The surface this nanobody covers is built mostly from helices, with a patch of leucines and aromatic side chains lying beside a stretch rich in glutamate. It belongs to a tetratricopeptide repeat protein from Nostoc sp., and the sequence here may be just one domain of it.

The target: MKQKPDDVVAYVRLAKLLSDQNKTEAALALFQQALKIEPSVQIYTDLGMWLLDIQKPEEAIAAFQEALRLNPGHQNAAQAFNKLQHNSHDR

The starting nanobody: QVQLQESGGGLVQAGGSLRLSCAASGRTISTYNMGWFRKAPGKEREFVAAILRSGDRTYYADSVKGRFAFSRDNAKNTVYLQMNSLKPEDTAVYYCVAATEFPLLFSDESQWDYWGQGTQVTVSS

The predicted pose of the binder on its target:
Amino acid sequence: MKQKPDDVVAYVRLAKLLSDQNKTEAALALFQQALKIEPSVQIYTDLGMWLLDIQKPEEAIAAFQEALRLNPGHQNAAQAFNKLQHNSHDR
Amino acid sequence: QVQLQESGGGLVQAGGSLRLSCAASGRTISTYNMGWFRKAPGKEREFVAAILRSGDRTYYADSVKGRFAFSRDNAKNTVYLQMNSLKPEDTAVYYCVAATEFPLLFSDESQWDYWGQGTQVTVSS
């Protein structure tokens, strides 16, 4: 089966559904496959949101930072990154 | 293919400091996400720290946060783990690791493609 950009969005959607069923390892594999095909701002932002849902804030920070490196003006990633930076630091 | 060689391990008293080095060969470290894992006797290997190729930000396991500092020196093709305020619980073999792809879960060993041979750190009371 050939993989296309629209297939990547479907992989992320399926990963979120599998995660809702507590199939975290399967969800991880689909995110990893999506990023191999298209390492985009949207995929990294979606990854970050998913990592928050599974209580992995350090990994979520890393994913949002990667999204912001691809597009510094991406509002959802910037807002999430800033909120996590404030909450995760005890300076 | 990158080859990783750890050094700097040894015996240190509790409260002391030690700096681990990981020299890379075959490829430059700037193309890899780098990390450290450790294995204590009778325990599973656990994530310690990461530094991603796309930035200077470092990430730490809760057990070492505030005590360990991970750094990268691209000119020397080497990464360092500065370990301060060492505790007996930090006694382990420490492994330098590298990944070509973004490591989605730092603690997941399958995210890390290349592993060094390990260096022993022993913290005595």

Every structure and binding outcome here comes from a computer prediction, and none has been measured in the lab. Residues are numbered sequentially along each chain, not by an antibody scheme.

At the start, the binder's CDR2 loop lies along the target from E58 to R69, and its framework residue K65 forms a salt bridge with target E58. CDR3 reaches the nonpolar patch around target L28 and L47. Each round makes one or more mutations in the parent sequence, meaning the best binder so far.

What happens with Q111W, which replaces a CDR3 glutamine that hydrogen bonds to target Q32? Predicted affinity decreases sharply, and the nanobody can no longer be placed on the target with confidence. Tryptophan is much larger and stiffer than glutamine, so it may simply not fit here.

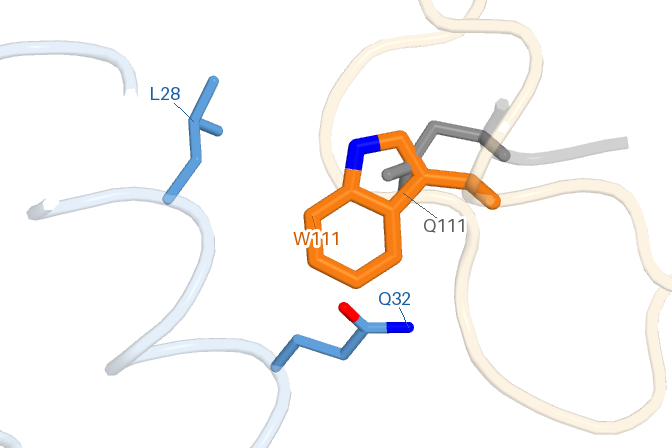
Q111W near target L28 and Q32, with the old side chain in gray, the new one in orange and the target's residues in blue. These views use one predicted model apiece and draw its polar contacts as dashes; the text goes by what most predictions agree on, which may be fewer bonds.

How do S54A and G55P in CDR2 fare together with L105F in CDR3? Binder S54 hydrogen bonds to target E66 and R69, G55 grazes that same arginine, and L105 rests against target L28, K56 and E59. Predicted affinity is about the same, so the parent sequence stays.

The new phenylalanine spreads across target T24, L28, W50, L51, I54 and K56, and binder R57 gains a salt bridge to target E66. However, the hydrogen bonds from binder positions 54 and 111 disappear, along with some CDR2 packing. Gains and losses may cancel.

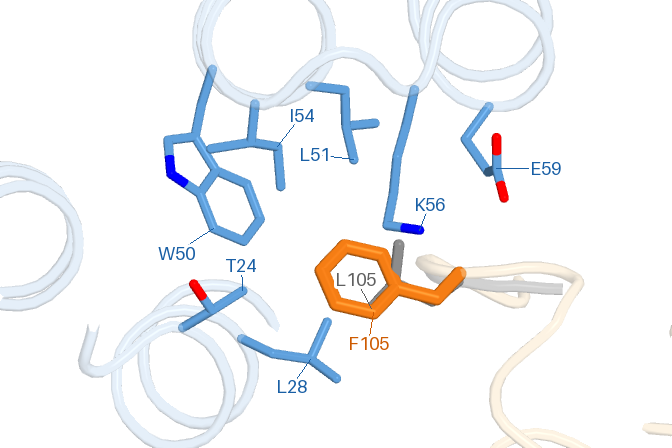
L105F among target T24, L28, W50, L51, I54, K56 and E59.

What about Y59K, L105Q and Q111M? In CDR2, Y59 lies against target E58, I61 and A62 and hydrogen bonds to Q65, while binder L105 and Q111 reach the area around target L28 and Q32. The calculation strongly disfavors this set and gives no reliable pose. Trading a ring and a leucine for polar side chains probably costs packing, though no single mutation can be blamed.

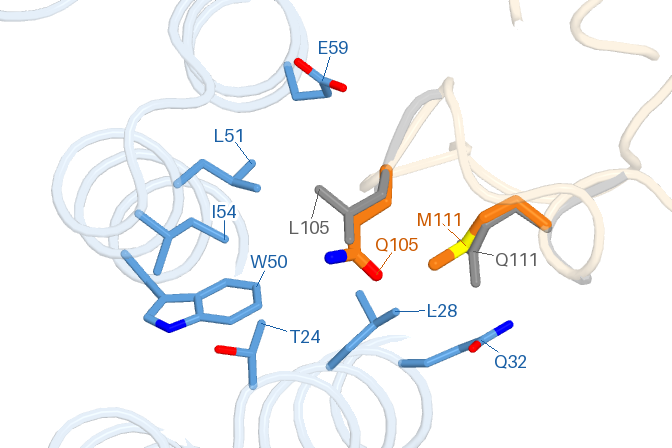
L105Q and Q111M laid onto the earlier pose, near target L28, Q32, W50 and E59.

How does CDR3 respond to E101K, L104H and F106R? Binder E101 touches target K36, and L104 nestles among target L28, F31, Q32, L35 and L47. Binder F106 covers target E59 and A62, with a backbone hydrogen bond to E59. There is a large decrease in predicted affinity, and no dependable complex emerges. Positive charge might seem to suit a target with so many glutamates, but here it probably comes at the expense of nonpolar contact.

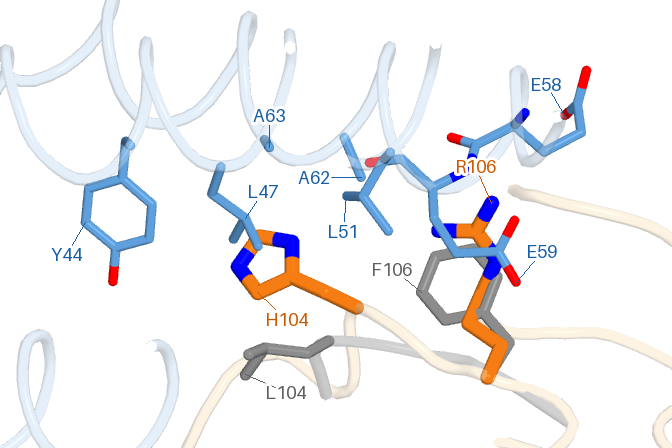
L104H and F106R superimposed on the earlier pose, with target Y44, L47, E58, E59 and A62.

What does F102K do on its own? This CDR3 phenylalanine sits between target Y44, L47, A62, A63 and E66. The mutation is heavily disfavored by the calculation, leaving the binding position uncertain. Even with a glutamate nearby, a flexible, charged lysine is likely a poor substitute for a flat ring in a mostly hydrophobic site.

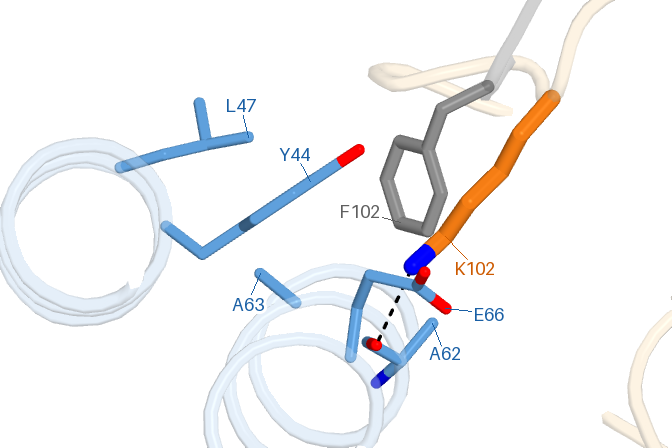
F102K beside target Y44, L47, A62, A63 and E66.

And F106L, which puts a smaller hydrophobic side chain where the binder's ring meets target E59 and A62? Predicted affinity falls steeply, with no trustworthy pose to inspect. Leucine could in principle make the same backbone hydrogen bond, which suggests that the ring's shape matters, either for contact or for supporting CDR3.

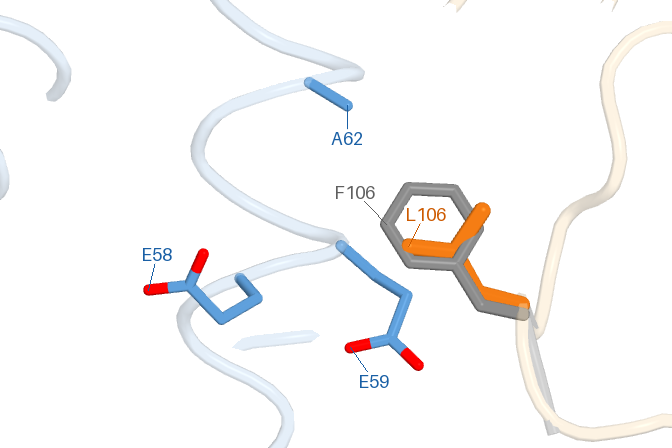
F106L laid onto the earlier pose, next to target E58, E59 and A62.

What comes of F102I, a nonpolar replacement for the binder's ring against target Y44 and L47? Predicted affinity decreases, though less severely than with lysine, and the pose is again uncertain. Hydrophobicity alone seems insufficient, perhaps because a short, branched isoleucine cannot span the space that phenylalanine fills.

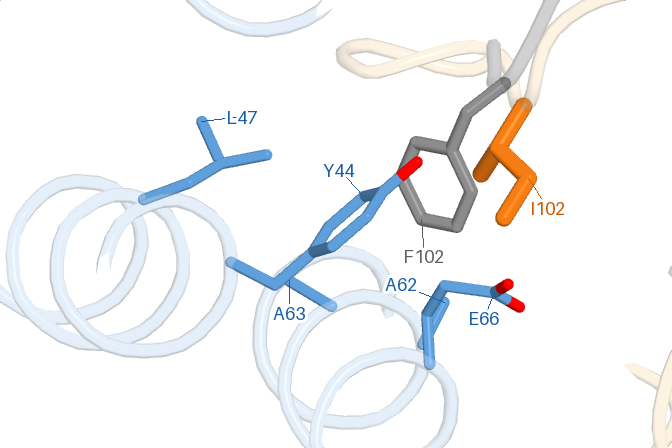
F102I with target Y44, L47, A62, A63 and E66.

How does D108Y fare, at a CDR3 aspartate that only brushes target L28? It is favored by the calculation and joins the parent sequence.

The tyrosine lies against target E25 and L28. It probably helps by offering a broad surface and by removing a negative charge near a glutamate. Binder L105 loses contact with target E59, and binder Q111 gives up its hydrogen bond to target Q32. That bond is evidently dispensable, which supports bulk as the trouble with Q111W.

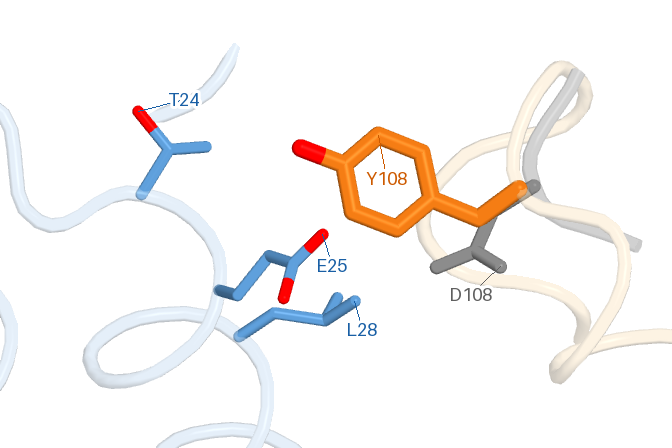
D108Y near target T24, E25 and L28.

What follows from S54Y, R57L and Y108I? Binder S54 hydrogen bonds to target E66, and binder R57, also in CDR2, leans on target I61 and Q65 while hydrogen bonding to Q85. Binder Y108 has its new contacts with target E25 and L28. The calculation disfavors the trio.

Y54 now meets target R69 and L57 meets target Q65, but both hydrogen bonds are gone, and I108 finds no lasting partner. Any of these losses could outweigh the contact that binder L105 regains with target E59.

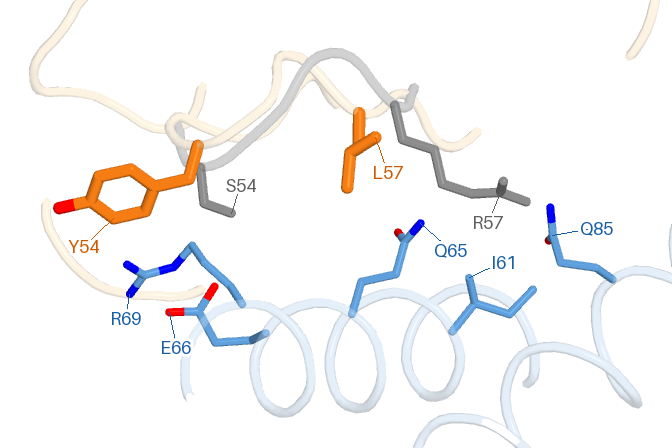
R57L and S54Y with target I61, Q65, E66, R69 and Q85.

What if R57H alone replaces the arginine that reaches target I61, Q65 and Q85? Predicted affinity holds roughly level, and the parent sequence keeps its arginine. Histidine both touches and hydrogen bonds to target Q65, which may make up for its shorter reach.

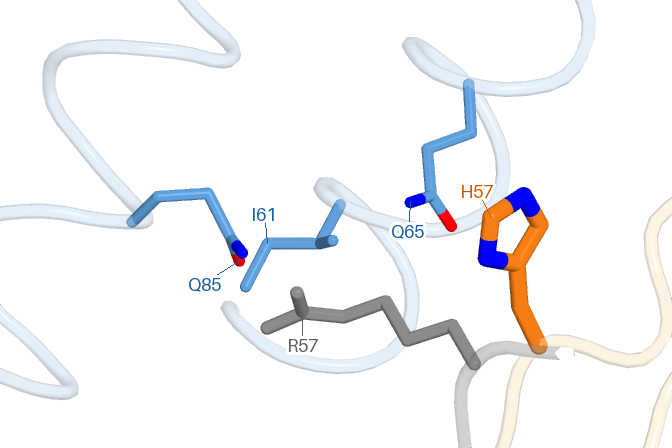
R57H beside target I61, Q65 and Q85.

What difference does a hydroxyl make in F106Y? In the current parent sequence, F106 rests on target E58 and E59 and keeps its backbone hydrogen bond to E59. Predicted affinity decreases greatly, and no convincing pose remains. The hydroxyl may crowd its neighbors or be buried without a partner. Taken with F106L, this points to a close fit for phenylalanine.

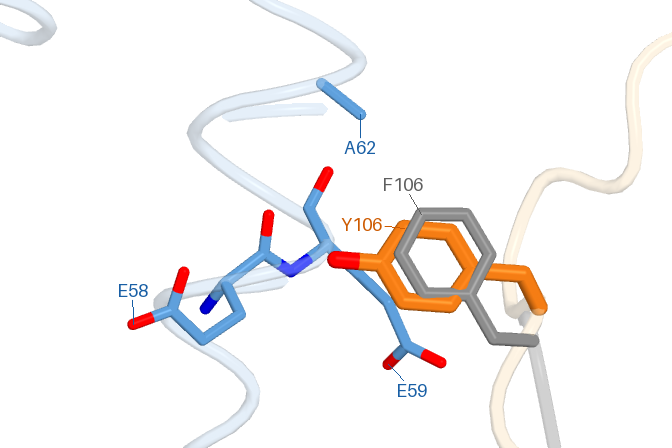
F106Y near target E58, E59 and A62.

How about L104P, at the CDR3 leucine that contacts target L28, F31, Q32, L35 and L47? Predicted affinity increases, and the proline is carried forward.

It keeps only the contacts with target L28, Q32 and L47, but the loop's other interactions shift. Binder S107 now hydrogen bonds to target E59 through both backbone and side chain, replacing the backbone bond from F106. Binder L105 returns to target E59, while Y108 leaves target L28. Proline restricts the backbone, so it may hold CDR3 in a shape that suits this surface.

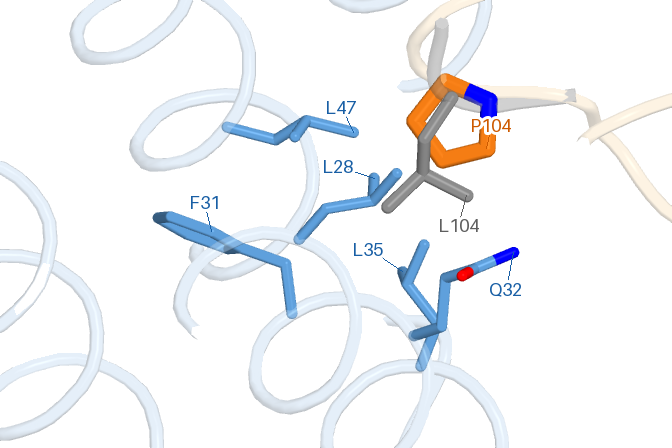
L104P among target L28, F31, Q32, L35 and L47.

Where do Y59M, P104F and Y108R lead? Binder Y59 still contacts target E58, I61, A62 and Q65, P104 sits on target L28, Q32 and L47, and Y108 now only skims target T24, E25 and K56. The combination is strongly disfavored by the calculation, which cannot settle on a complex. Losing the proline's constraint or either tyrosine ring could be responsible.

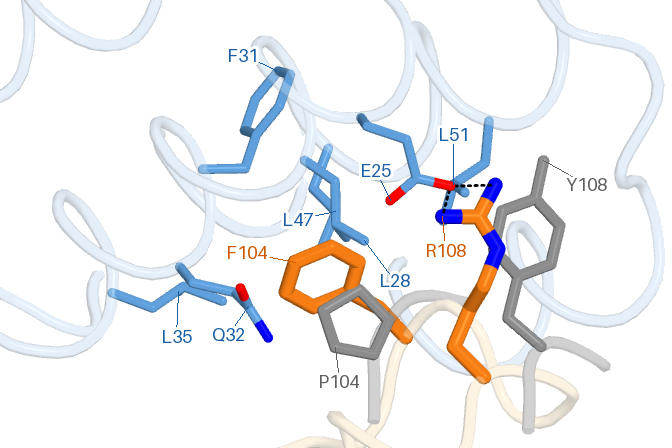
P104F and Y108R with target E25, L28, F31, Q32, L35 and L47.

What is the effect of G55Q, T100L and E109T? In CDR2, G55 makes only glancing contact with target Q65, and neither CDR3 residue touches the target consistently. The calculation favors this set, and all three mutations enter the parent sequence.

Q55 lies against target Q65 and hydrogen bonds to E66 and the backbone of A62. Binder R57 gains a salt bridge to target E58, while Y59 loses its hydrogen bond to target Q65. The glutamine's amide is the most visible explanation, since binder L100 and T109 still make no steady contact, but the round does not separate their contributions.

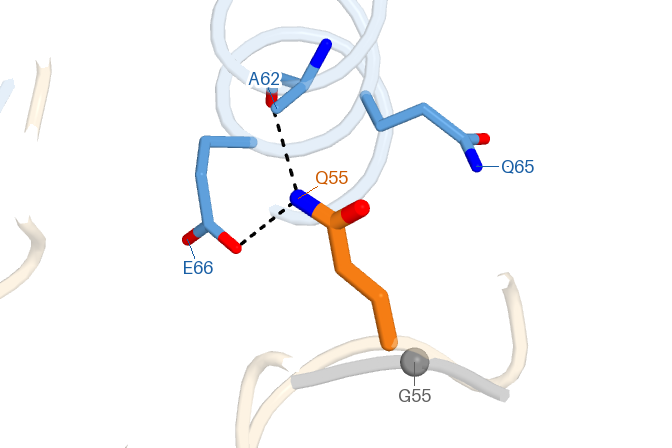
G55Q next to target A62, Q65 and E66.

How do the larger side chains of S54R, S107W and Y108W fare? Binder S54 hydrogen bonds to target E66 and touches R69, S107 bonds to target E59, and Y108 rests on target E25. Predicted affinity drops a long way, and the pose becomes unreliable. Both serines make short-range polar contacts that bulky replacements would probably disrupt, though the tryptophan at 108 may contribute too.

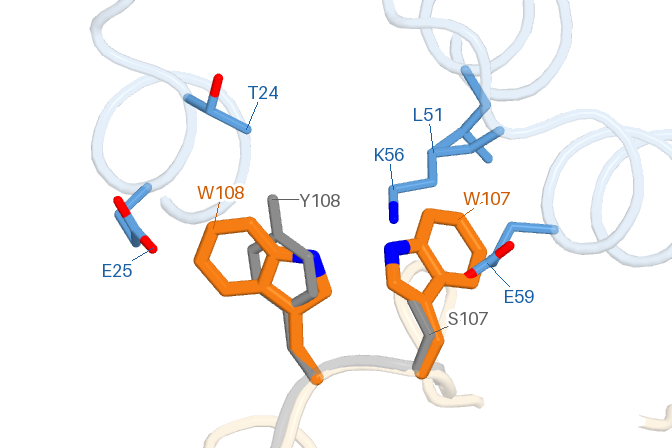
S107W and Y108W laid onto the earlier pose, near target T24, E25, L51, K56 and E59.

What about L52T, at a CDR2 leucine that just grazes target A62? The result is a large decrease in predicted affinity.

The threonine makes no steady target contact. Binder S54 loses its hold on target E66 and R69, and Q55 loses its bond to the backbone of target A62, although binder Y59 recovers contact with target Q65. The leucine's own slight contact hardly explains so large an effect, so it may serve to position the rest of CDR2.

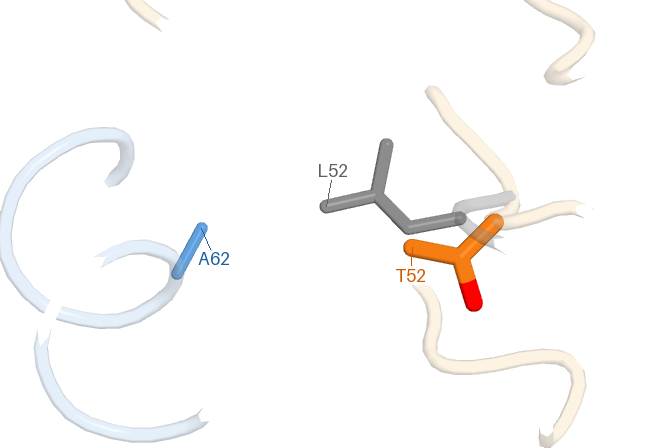
L52T beside target A62.

What happens when Y59I, F102A and Q111W come together? Binder Y59 covers target E58, I61 and A62, F102 meets target Y44, A62 and E66, and Q111 now leans on target L28. This variant is heavily disfavored by the calculation and has no well-defined pose. That fits earlier rounds, in which Q111W and replacements of F102 were each costly alone.

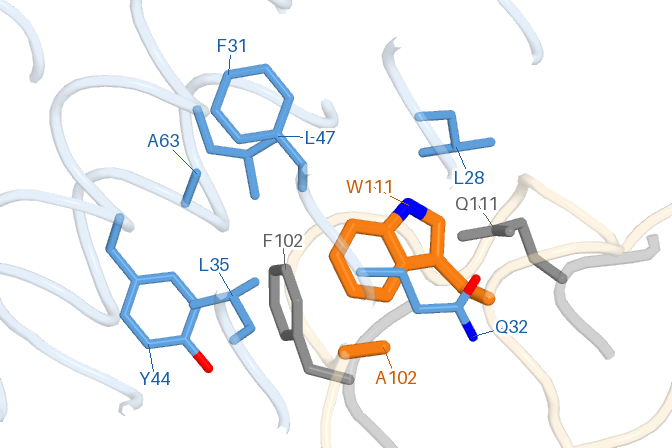
F102A and Q111W with target L28, Q32, Y44, L47 and A63.

How does the hydrophobic set F102M, F106I and Y108W compare? Binder F102 sits by target Y44, A62 and E66, F106 by target E58 and E59, and Y108 by target E25. Predicted affinity decreases steeply, and the nanobody's placement is unresolved. The loss of both phenylalanine rings is a plausible cause, as neither position has accepted another nonpolar shape.

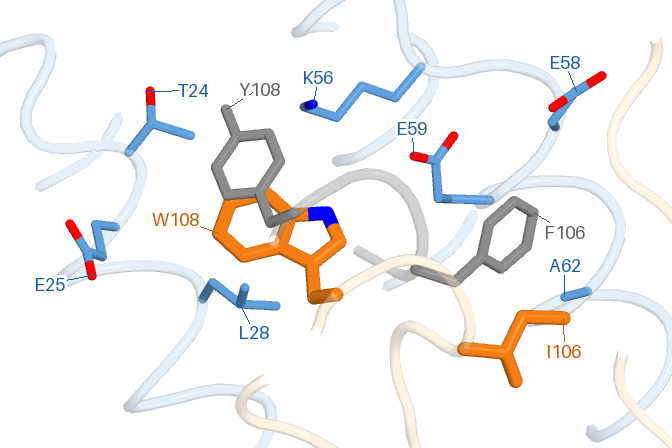
Y108W and F106I superimposed on the earlier pose, with target E25, L28, E58, E59 and A62.

What do Q55G, F102E and P104L do? Binder Q55 engages target A62, Q65 and E66, F102 contacts target Y44, A62 and E66, and P104 touches target L28, Q32 and L47. The calculation disfavors them by a wide margin and offers no credible pose. Two of the mutations restore starting residues, and the other puts a negative charge where it would probably be partly buried and repelled by target E66.

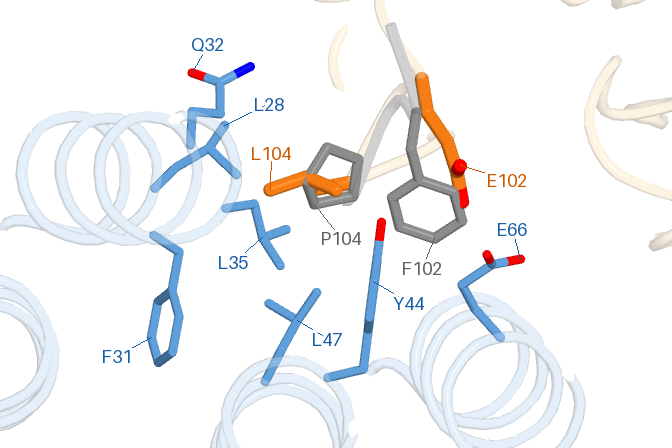
P104L and F102E among target L28, Q32, Y44, L47 and E66.

The best design overall carries G55Q, T100L, L104P, D108Y and E109T. Its predicted affinity is far higher than that of the starting nanobody, and its interface is modelled with confidence.

Its sequence: QVQLQESGGGLVQAGGSLRLSCAASGRTISTYNMGWFRKAPGKEREFVAAILRSQDRTYYADSVKGRFAFSRDNAKNTVYLQMNSLKPEDTAVYYCVAALEFPPLFSYTSQWDYWGQGTQVTVSS

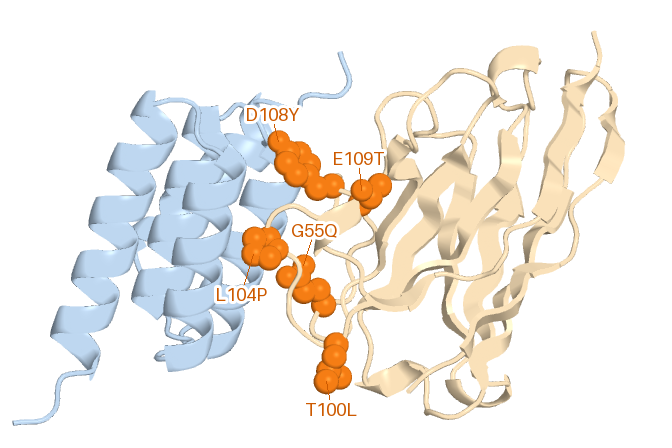
The whole final complex, with the target in pale blue, the binder in pale orange and the side chains that differ from the start as orange spheres.

Against this target, the predictions favor a CDR3 that fits closely over the nonpolar patch. That means phenylalanine at 102 against target Y44 and A62, phenylalanine at 106 over target E58 and E59, and proline at 104 by target L28 and L47. A hydrophobic residue at binder position 105 covers target W50, L51 and I54, serine at 107 hydrogen bonds to target E59, and tyrosine at 108 reaches target E25.

Along the glutamate-rich stretch, the favored design uses mostly polar partners. Binder S54 and Q55 hydrogen bond to target E66, and binder R57 and K65 pair with target E58, although histidine was tolerated at 57 in an earlier parent sequence. Binder Y59 supplies packing, and L52 appears to support the loop.

The predictions argue against replacing either phenylalanine, even with a close relative, and against tryptophan at binder position 111 or threonine at 52. They also disfavor combinations that enlarge the hydrogen-bonding serines or trade packing residues for charged ones, however acidic the nearby surface looks.